The target was an AAA+ ATPase domain-containing protein from Coleoidea, possibly a single domain of it: MAECEAAESEIRHVLITGARGVGKTTILQKACEELEKEGFALHGFYREKVRHFGRGKGYDVVNLNKERAKLSRVDDEGGFLNRHDPNRSGRYLVQVEEFEEFVLPLLHASNTGITVIDEIGKLEAYSRSFHQAVLSRLDDPRSKVFATIPARKGRPIPLVEQVRNRTDVKVFTVTKENRHSILSNVLSVIKKIASEN

The starting design was a minibinder of 83 residues: SKEEKLKEFEKFKKLFFKTLEKLKYDPEKFAKKYKMLMKRYDQFLSLPFEILDEFEDEVDDLVEDAKDGAREQDAKKAKKKKN

Modelled complex:
């Protein structure tokens, strides 16, 4: 359909998407390192895979001050098909309370910097409070969000689709072909957004 | 050798998924067999993290599919009890 000039939304948020393991978190972290070197204020958190002797045990969330909380842990007993467990995703049991206690203050804080979220994804969406906090943050006209989201695969995740489909977001798709070159494009857009206030 | 361990891992992955796919509608047998197969996975943990992570991601997909199948079975049983 034809676009009206008055109806175009100003881009205020940047999302990075791509397949699992393609390097989304790495690109986000490298971009954040460059932003810090240039003096931009950043707040937020990253996913970090937890390992025990090479075996994945789950994920933590780690803020920019290196503090951490659990996001999920693997249930190794194989009972994950037993009945309904509202916080189970695949092999993971999501630590909803601990996750919320850690991330909600970061998302609710009044600040003028860039809010970094790795990831607005399947595990995080088990928290209804996180779902609402993300949407409220994105709706705040003063906020600038720099986040990762999963690629579309399988059943849609309502929070992710709501975020992806916003008219005020720019989405970068990381692939094996572009992952070594896409960083400069991502930086160009997020710096422009951050400089507009 | 490292090449031999990788070939054994590919054989193990095929066995893993072939076995558990057949059991995705039987939660008790799935859990028992999953636990046994994951003990064998321990012998491959010297392989690079990228290889291990890919396998573990595929396992998570399999488990999600099995959960969907278990929910479908529960829904069918509930409908038959109404009749």
């Amino acid at each position: 359909m034809a676009e009206c000039e008055a109806a175009e939304s100003e881009i205020r948020h940047v999302l990075i998407t791509g397949a699992r393991g393609v390097g989304k978190t790495t690109i986000l972290q490298k971009a954040c390192e460059e932003l810090e070197k240039e003096g931009f204020a950043l707040h937020g958190f990253y996913r970090e895979k937890v390992r025990h002797f090479g075996r994945g045990k789950g994920y933590d969330v780690v803020n920019l001050n290196k503090e951490r909380a659990k996001l999920s842990r693997v249930d190794d007993e194989g009972g994950f098909l037993n009945r309904h467990d509202p916080n189970r995703s695949g092999r993971y049991l999501v630590q909803v309370e601990e996750f919320e206690e850690f991330v909600l203050p970061l998302l609710h804080a009044s600040n003028t910097g860039i809010t970094v979220i790795d990831e607005i994804g399947k595990l995080e969406a088990y928290s209804r409070s996180f779902h609402q906090a993300v949407l409220s943050r994105l709706d705040d006209p003063r906020s600038k969000v720099f986040a990762t989201i999963p690629a579309r695969k399988g059943r849609p995740i309502p929070l992710v689709e709501q975020v992806r489909n916003r008219t005020d977001v720019k989405v970068f798709t990381v692939t094996k072909e572009n992952r070594h070159s896409i960083l400069s494009n991502v930086l160009s857009v997020i710096k422009k957004i951050a400089s507009e206030n | 050798s490292k090449e031999e361990k990788l070939k054994e891992f590919e054989k193990f992955k095929k066995l893993f998924f072939k076995t558990l796919e057949k059991l995705k509608y039987d939660p008790e047998k799935f859990a028992k067999k999953y636990k046994m197969l994951m003990k064998r996975y321990d012998q491959f943990l010297s392989l690079p993290f990228e290889i291990l992570d890919e396998f573990e991601d595929e396992v998570d997909d399999l488990v999600e599919d099995a959960k969907d199948g278990a929910r479908e079975q529960d829904a069918k049983k509930a409908k038959k009890k109404k009749n």

The site was made of strands and loops rich in basic residues, including target Arg20, Lys49, Arg51, Arg55, Arg91 and Lys153. Beside these, a target loop ran from the acidic Asp75, Asp76 and Glu77 through Gly78 and Gly79 to the hydrophobic Phe80 and Leu81. The binder met this surface with its second and third helices. All structures and changes in binding described here came from computation, and none from measurement.

Step 1 introduced Y34V and R71Y, and the variant came out far behind the starting design in the prediction. Binder Tyr34, in helix 2, had rested against target Gly78, Phe80 and Arg91, while binder Arg71, in helix 3, had sat near target Arg155. Neither new side chain held a steady contact, and the binder adopted a different pose. Valine may have been too short to replace the ring, although the two swaps were not separated.

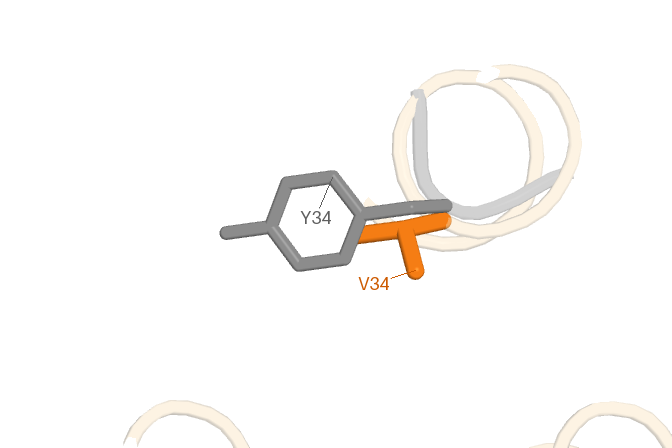
The Y34V swap is shown with the old binder laid onto the new pose, the old side chain gray and the new one orange, with no target residue (blue in other close-ups) near enough to draw. Only one of the repeated predictions is pictured each time, with dashes for its possible hydrogen bonds; some don't hold up in repeat predictions, and the text doesn't count them.

In step 2, Y34H with V59F also fell far behind the start in the prediction. Binder Tyr34 and Val59, the latter in helix 3, had both touched target Arg91. The variant could not be placed on the target with confidence, so it was unclear whether the smaller ring at position 34 or the added bulk at position 59 mattered more.

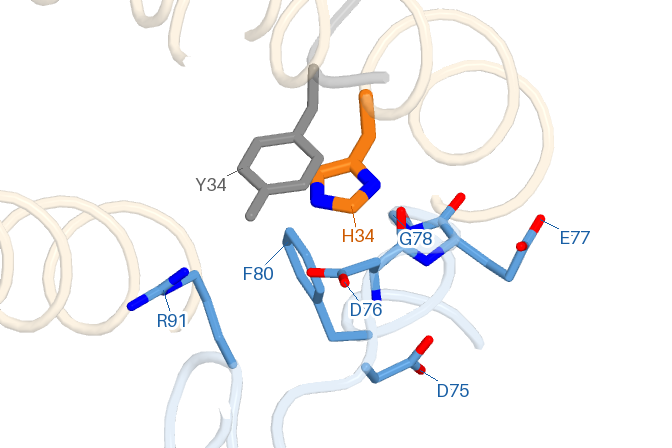
Y34H is laid onto the earlier pose, beside target Asp76, Glu77, Gly78, Phe80 and Arg91.

Step 3 paired D53E with E56R and came out far behind in the prediction. In helix 3, binder Asp53 had formed salt bridges with target Lys49 and Arg51, and binder Glu56 had paired with target Lys49 and hydrogen-bonded to the backbone of target Gly56. No reliable pose emerged. Placing arginine opposite a lysine was the likelier problem, since D53E preserved the charge.

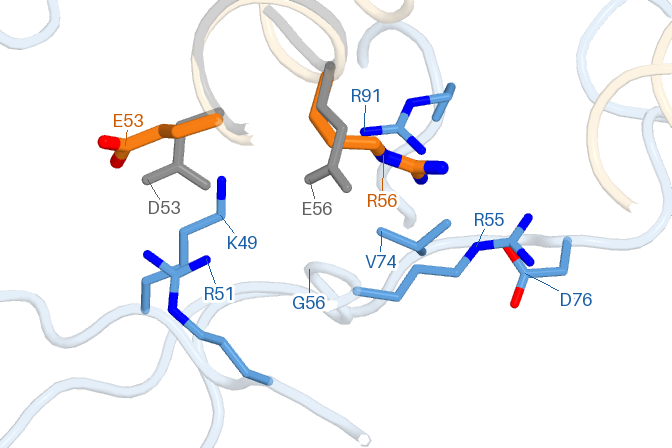
E56R and D53E are overlaid on the earlier pose, with target Lys49, Arg51, Gly56 and Arg91.

The single swap R71A, in step 4, came out ahead in the prediction. Binder Arg71 had been close to the like charge of target Arg155, whereas alanine made no steady contact, so relief of repulsion was a plausible explanation. Elsewhere, binder Asp60 gained a hydrogen bond to the backbone of target Arg91, binder Tyr34 reached target Glu77, and target Phe80 met binder Glu28 in place of Phe30. This design became the running best.

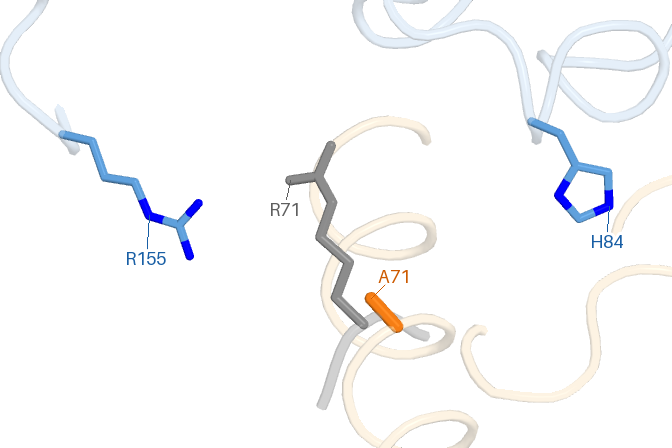
R71A is shown with target His84 and Arg155.

Step 5 combined V59E and D61E, which the prediction put far behind the running best. Binder Val59 had only grazed target Arg91, while binder Asp61, in the same helix, had formed salt bridges with target Arg20 and Lys153. With no trustworthy placement for the variant, its contacts could not explain the result. Extra negative charge was evidently no guarantee of improvement at this basic site.

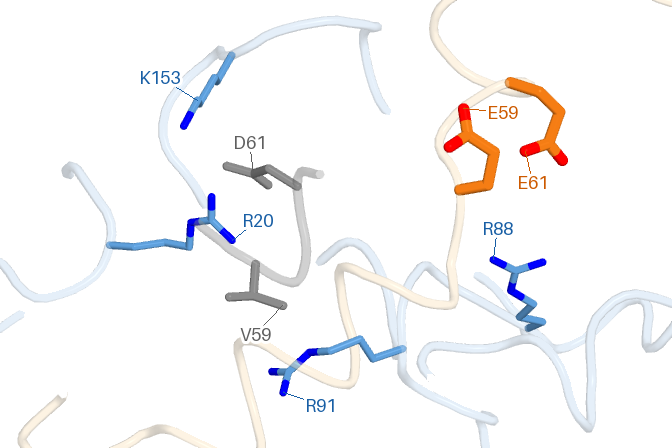
D61E and V59E are laid onto the earlier pose, near target Arg20, Arg88, Arg91 and Lys153.

With P27F, step 6 came out behind in the prediction. Binder Pro27, in helix 2, had lain against target Phe80, and phenylalanine did the same. Nearby, binder Glu28 lost target Phe80, and binder Tyr34 traded target Glu77 and Gly78 for Asp76 and Phe80. The larger side chain may have disturbed the fit against this loop without finding a new partner.

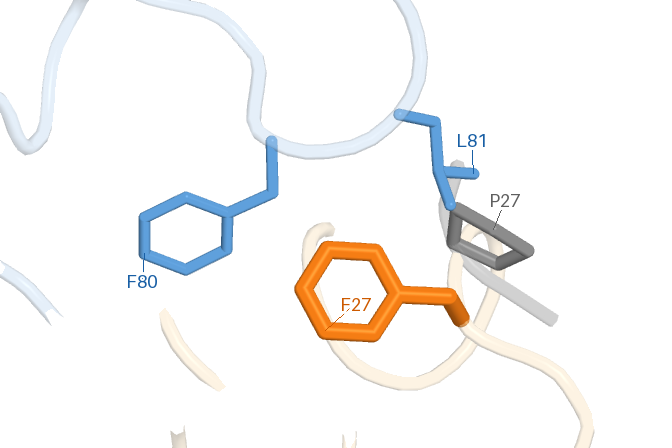
P27F appears beside target Phe80 and Leu81.

Step 7 made E56K alone and ended far behind in the prediction. The binder's glutamate had engaged target Lys49 and the backbone of target Gly56, and the lysine variant had no dependable pose. This isolated charge reversal suggested that a positive side chain was poorly tolerated next to target Lys49, in keeping with step 3.

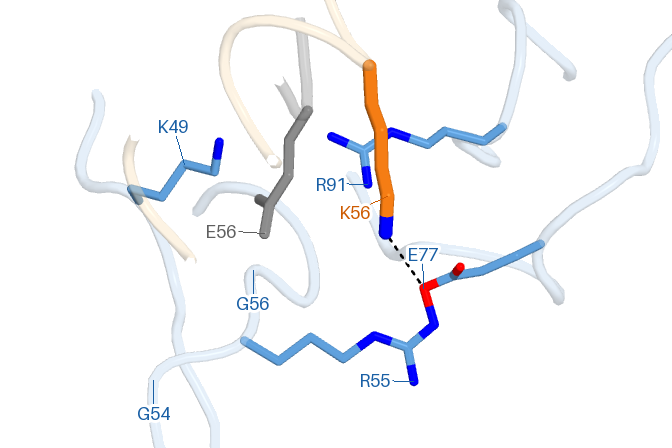
E56K is shown among target Lys49, Arg55, Gly56 and Arg91.

In step 8, V59T came out behind in the prediction. Threonine, like valine, only brushed target Arg91, so the direct contact did not explain the difference. Among other shifts, binder Pro27 and Glu28 lost target Phe80 while binder Tyr34 gained it. Because threonine and valine are similar in shape, the added polarity was a possible cause.

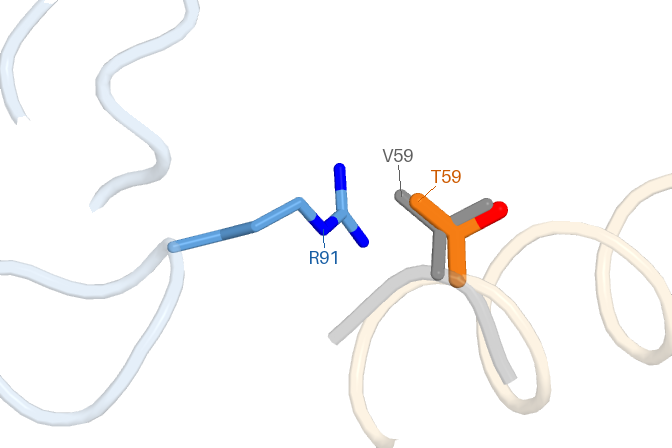
V59T is shown next to target Arg91.

V63R left step 9 far behind in the prediction. Binder Val63, in helix 3, had nestled against target Gly90 and Arg91. Arginine formed a salt bridge with target Asp75 and a hydrogen bond to the backbone of target Gly78, but it also approached the like charge of target Arg88. Binder Tyr34 lost target Glu77 and Arg91, and binder Lys35 lost its salt bridge to target Glu77. Repulsion and disruption of helix 2 contacts may have outweighed the new bonds.

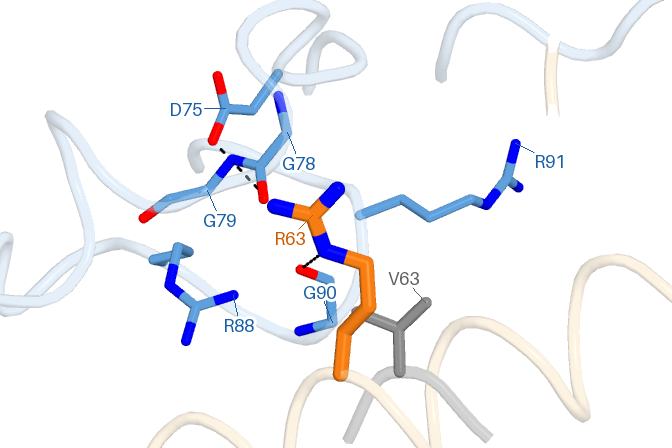
V63R is drawn with target Asp75, Gly78, Arg88, Gly90 and Arg91.

Step 10 introduced D57M and D60L, and the pair came out far behind in the prediction. In helix 3, binder Asp57 had touched target Arg20, while binder Asp60 had bonded to both the side chain and backbone of target Arg91 and lain against target Tyr92. The variant's placement was uncertain. Leucine cannot supply those polar side-chain bonds, which made the loss of Asp60 a reasonable suspect.

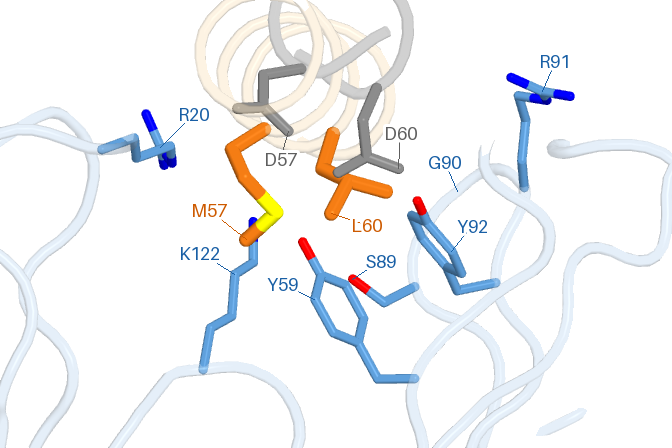
D60L and D57M are shown with target Arg20, Arg91, Tyr92 and Lys122.

The prediction placed step 11, D53E with D61A, far behind the running best. Binder Glu53 kept the salt bridge to target Arg51 but lost target Lys49, and binder Ala61 gave up the bridges to target Arg20 and Lys153. A new bridge from binder Asp57 to target Arg20 apparently did not compensate. Either swap could have been responsible.

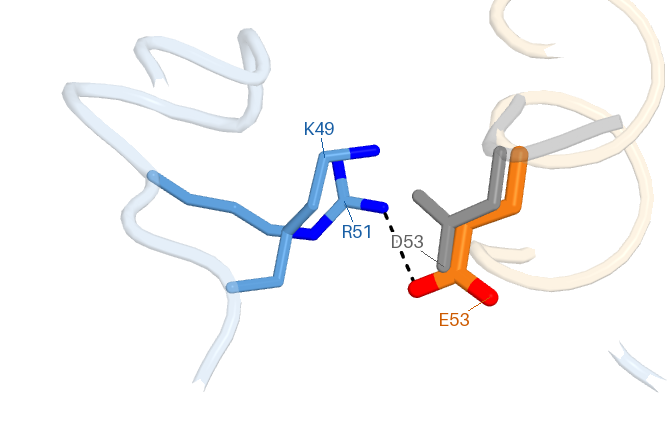
D53E is shown facing target Lys49 and Arg51.

Step 12 combined F49S and D57Y and came out ahead in the prediction. Binder Phe49, in helix 3, had leaned on target Arg51, which serine scarcely reached. Binder Tyr57 kept the aspartate's contact with target Arg20, added a backbone hydrogen bond to it, and extended onto target Gly21. Binder Asp60 gained a hydrogen bond to target Tyr92 and lost the one to the backbone of target Arg91. A broad ring may suit the exposed surface around a glycine, but neither swap was tested alone. Both were carried forward in the running best.

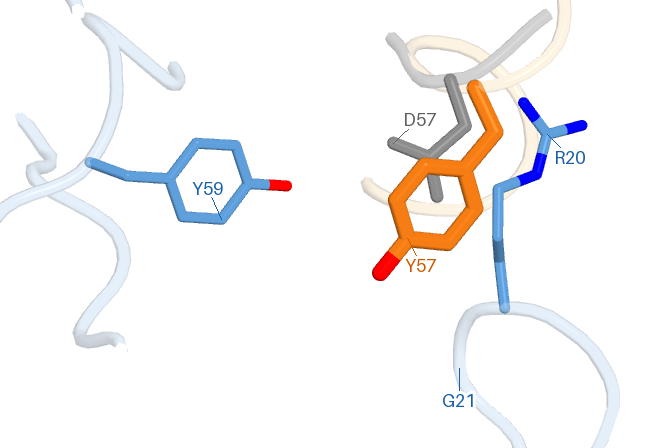
D57Y is shown with target Arg20, Gly21 and Tyr59.

In step 13, D53Y and E56K together came out far behind in the prediction. The swaps removed the binder carboxylates that had paired with target Lys49 and Arg51, and no convincing pose was found. E56K had already fared poorly alone, so little could be concluded about tyrosine at position 53.

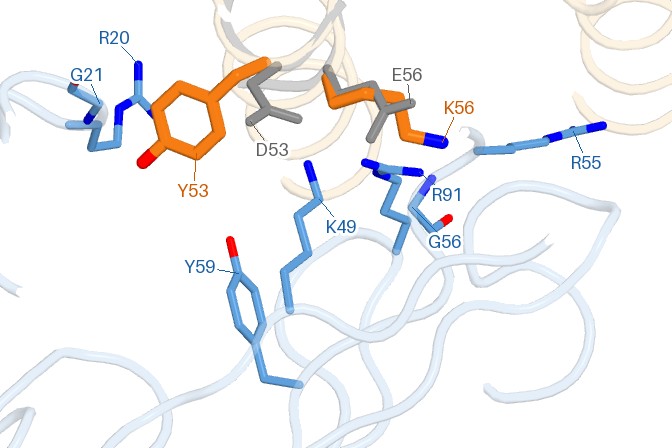
D53Y and E56K are laid onto the earlier pose, near target Arg20, Lys49, Gly56 and Arg91.

Step 14, the single swap Y34N, finished far behind in the prediction. Binder Tyr34 had spanned target Asp76, Glu77 and Gly78, whereas asparagine found no lasting partner. Helix 3 was affected too, as binder Tyr57 lost target Gly21 and its backbone hydrogen bond to target Arg20, and binder Glu64 lost a salt bridge to target Lys122. The ring at position 34 probably helped to seat the whole binder, consistent with the valine and histidine variants.

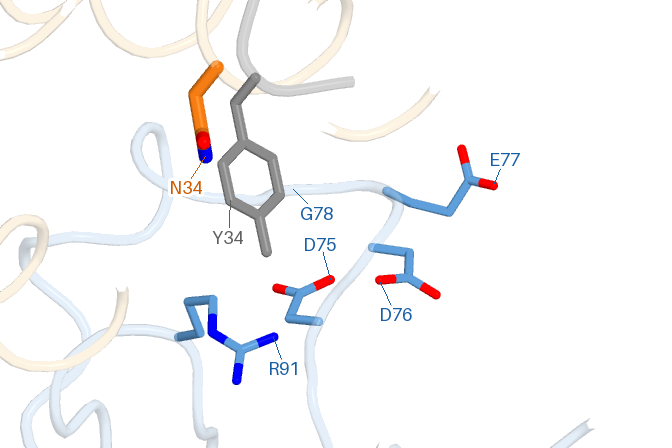
Y34N appears alongside target Asp76, Glu77, Gly78 and Arg91.

With K67L and A71R, step 15 came out ahead in the prediction. Binder Lys67, in helix 3, had hydrogen-bonded to the backbone of target Arg88. Leucine instead settled against target Phe80, Arg88 and Gly90, a reasonable setting for a nonpolar side chain. The restored binder Arg71 now hydrogen-bonded to the backbone of target Arg83 and lay against target His84, whereas in the starting design it had been near target Arg155. Its value may therefore have depended on its surroundings, or leucine may have supplied the gain. Both swaps entered the running best.

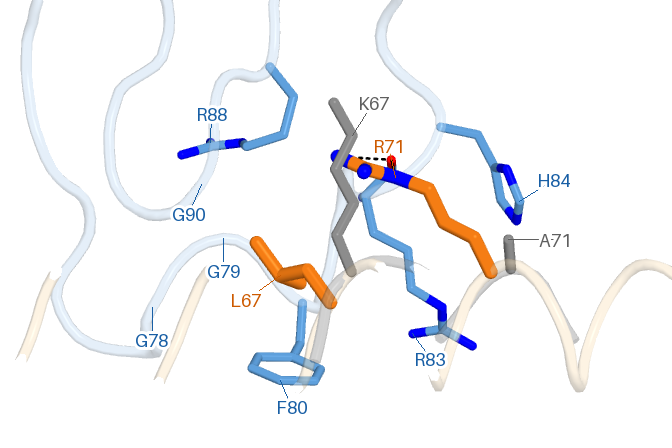
K67L and A71R are shown with target Phe80, Arg83, His84, Arg88 and Gly90.

Step 16 made V59I and D74N, which came out behind in the prediction. Isoleucine retained valine's contact with target Arg91. Binder Asp74, farther along helix 3, had formed a salt bridge with target Arg83 and a hydrogen bond with target His84, and asparagine held neither. The lost charge offered the more direct explanation, although the larger isoleucine could have contributed.

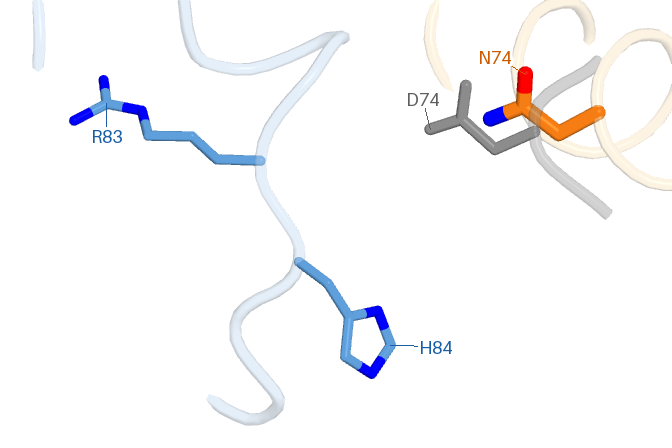
D74N is shown beside target Arg83 and His84.

In step 17, L45A with E56W came out behind the running best in the prediction. Binder Leu45, in helix 2, had rested on target Arg55, a contact that alanine did not keep. Binder Trp56 lay against target Arg91 but lacked the glutamate's bonds to target Lys49 and Gly56, and binder Tyr34 lost much of its packing while gaining a hydrogen bond to target Asp76. Each swap removed an interaction, so their shares of the setback were unresolved.

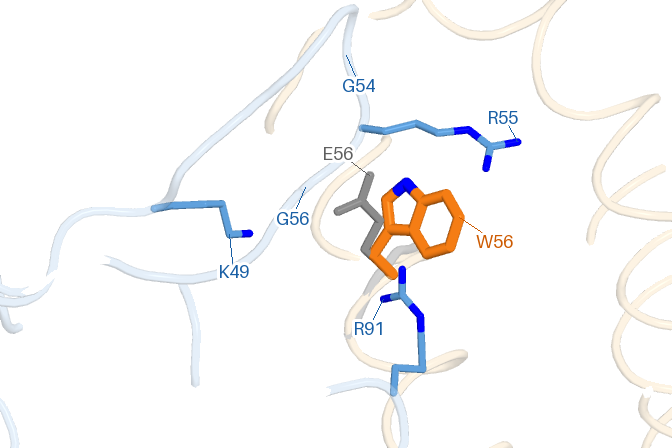
E56W is drawn with target Lys49, Arg55, Gly56 and Arg91.

The best design overall was that of step 15, which came out far ahead of the start in the prediction and had a confidently modelled interface. It carried F49S, D57Y and K67L, with position 71 returned to its original arginine.

Its sequence was: SKEEKLKEFEKFKKLFFKTLEKLKYDPEKFAKKYKMLMKRYDQFLSLPSEILDEFEYEVDDLVEDALDGAREQDAKKAKKKKN

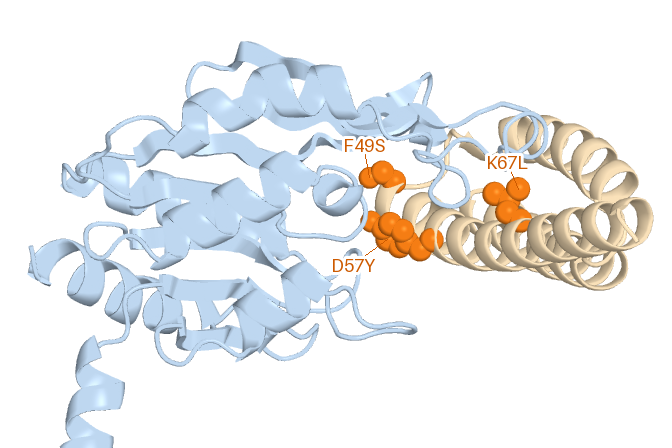
The final complex is shown with the target pale blue, the binder pale orange, and the side chains that differ from the start as orange spheres.

Taken together, the predictions favored an acidic face on binder helix 3, matched to the target's basic residues. Binder Asp53 paired with target Lys49 and Arg51, Glu56 with target Lys49, Asp60 with target Arg91, Asp61 with target Arg20 and Lys153, and Asp74 with target Arg83. On helix 2, the predictions favored tyrosine at position 34 against the target's Asp76 to Gly78 stretch, while binder Met38, Asp42 and Leu45 surrounded target Arg55. Compact, nonpolar valines were preferred at binder positions 59 and 63. Binder Tyr57 over target Arg20 and Gly21, and binder Leu67 beside target Phe80, were each favored as part of a pair of swaps. The predictions went against positive charge at binder positions 56 and 63, smaller side chains at 34, phenylalanine at 27, and combinations that removed or lengthened the salt-bridging aspartates.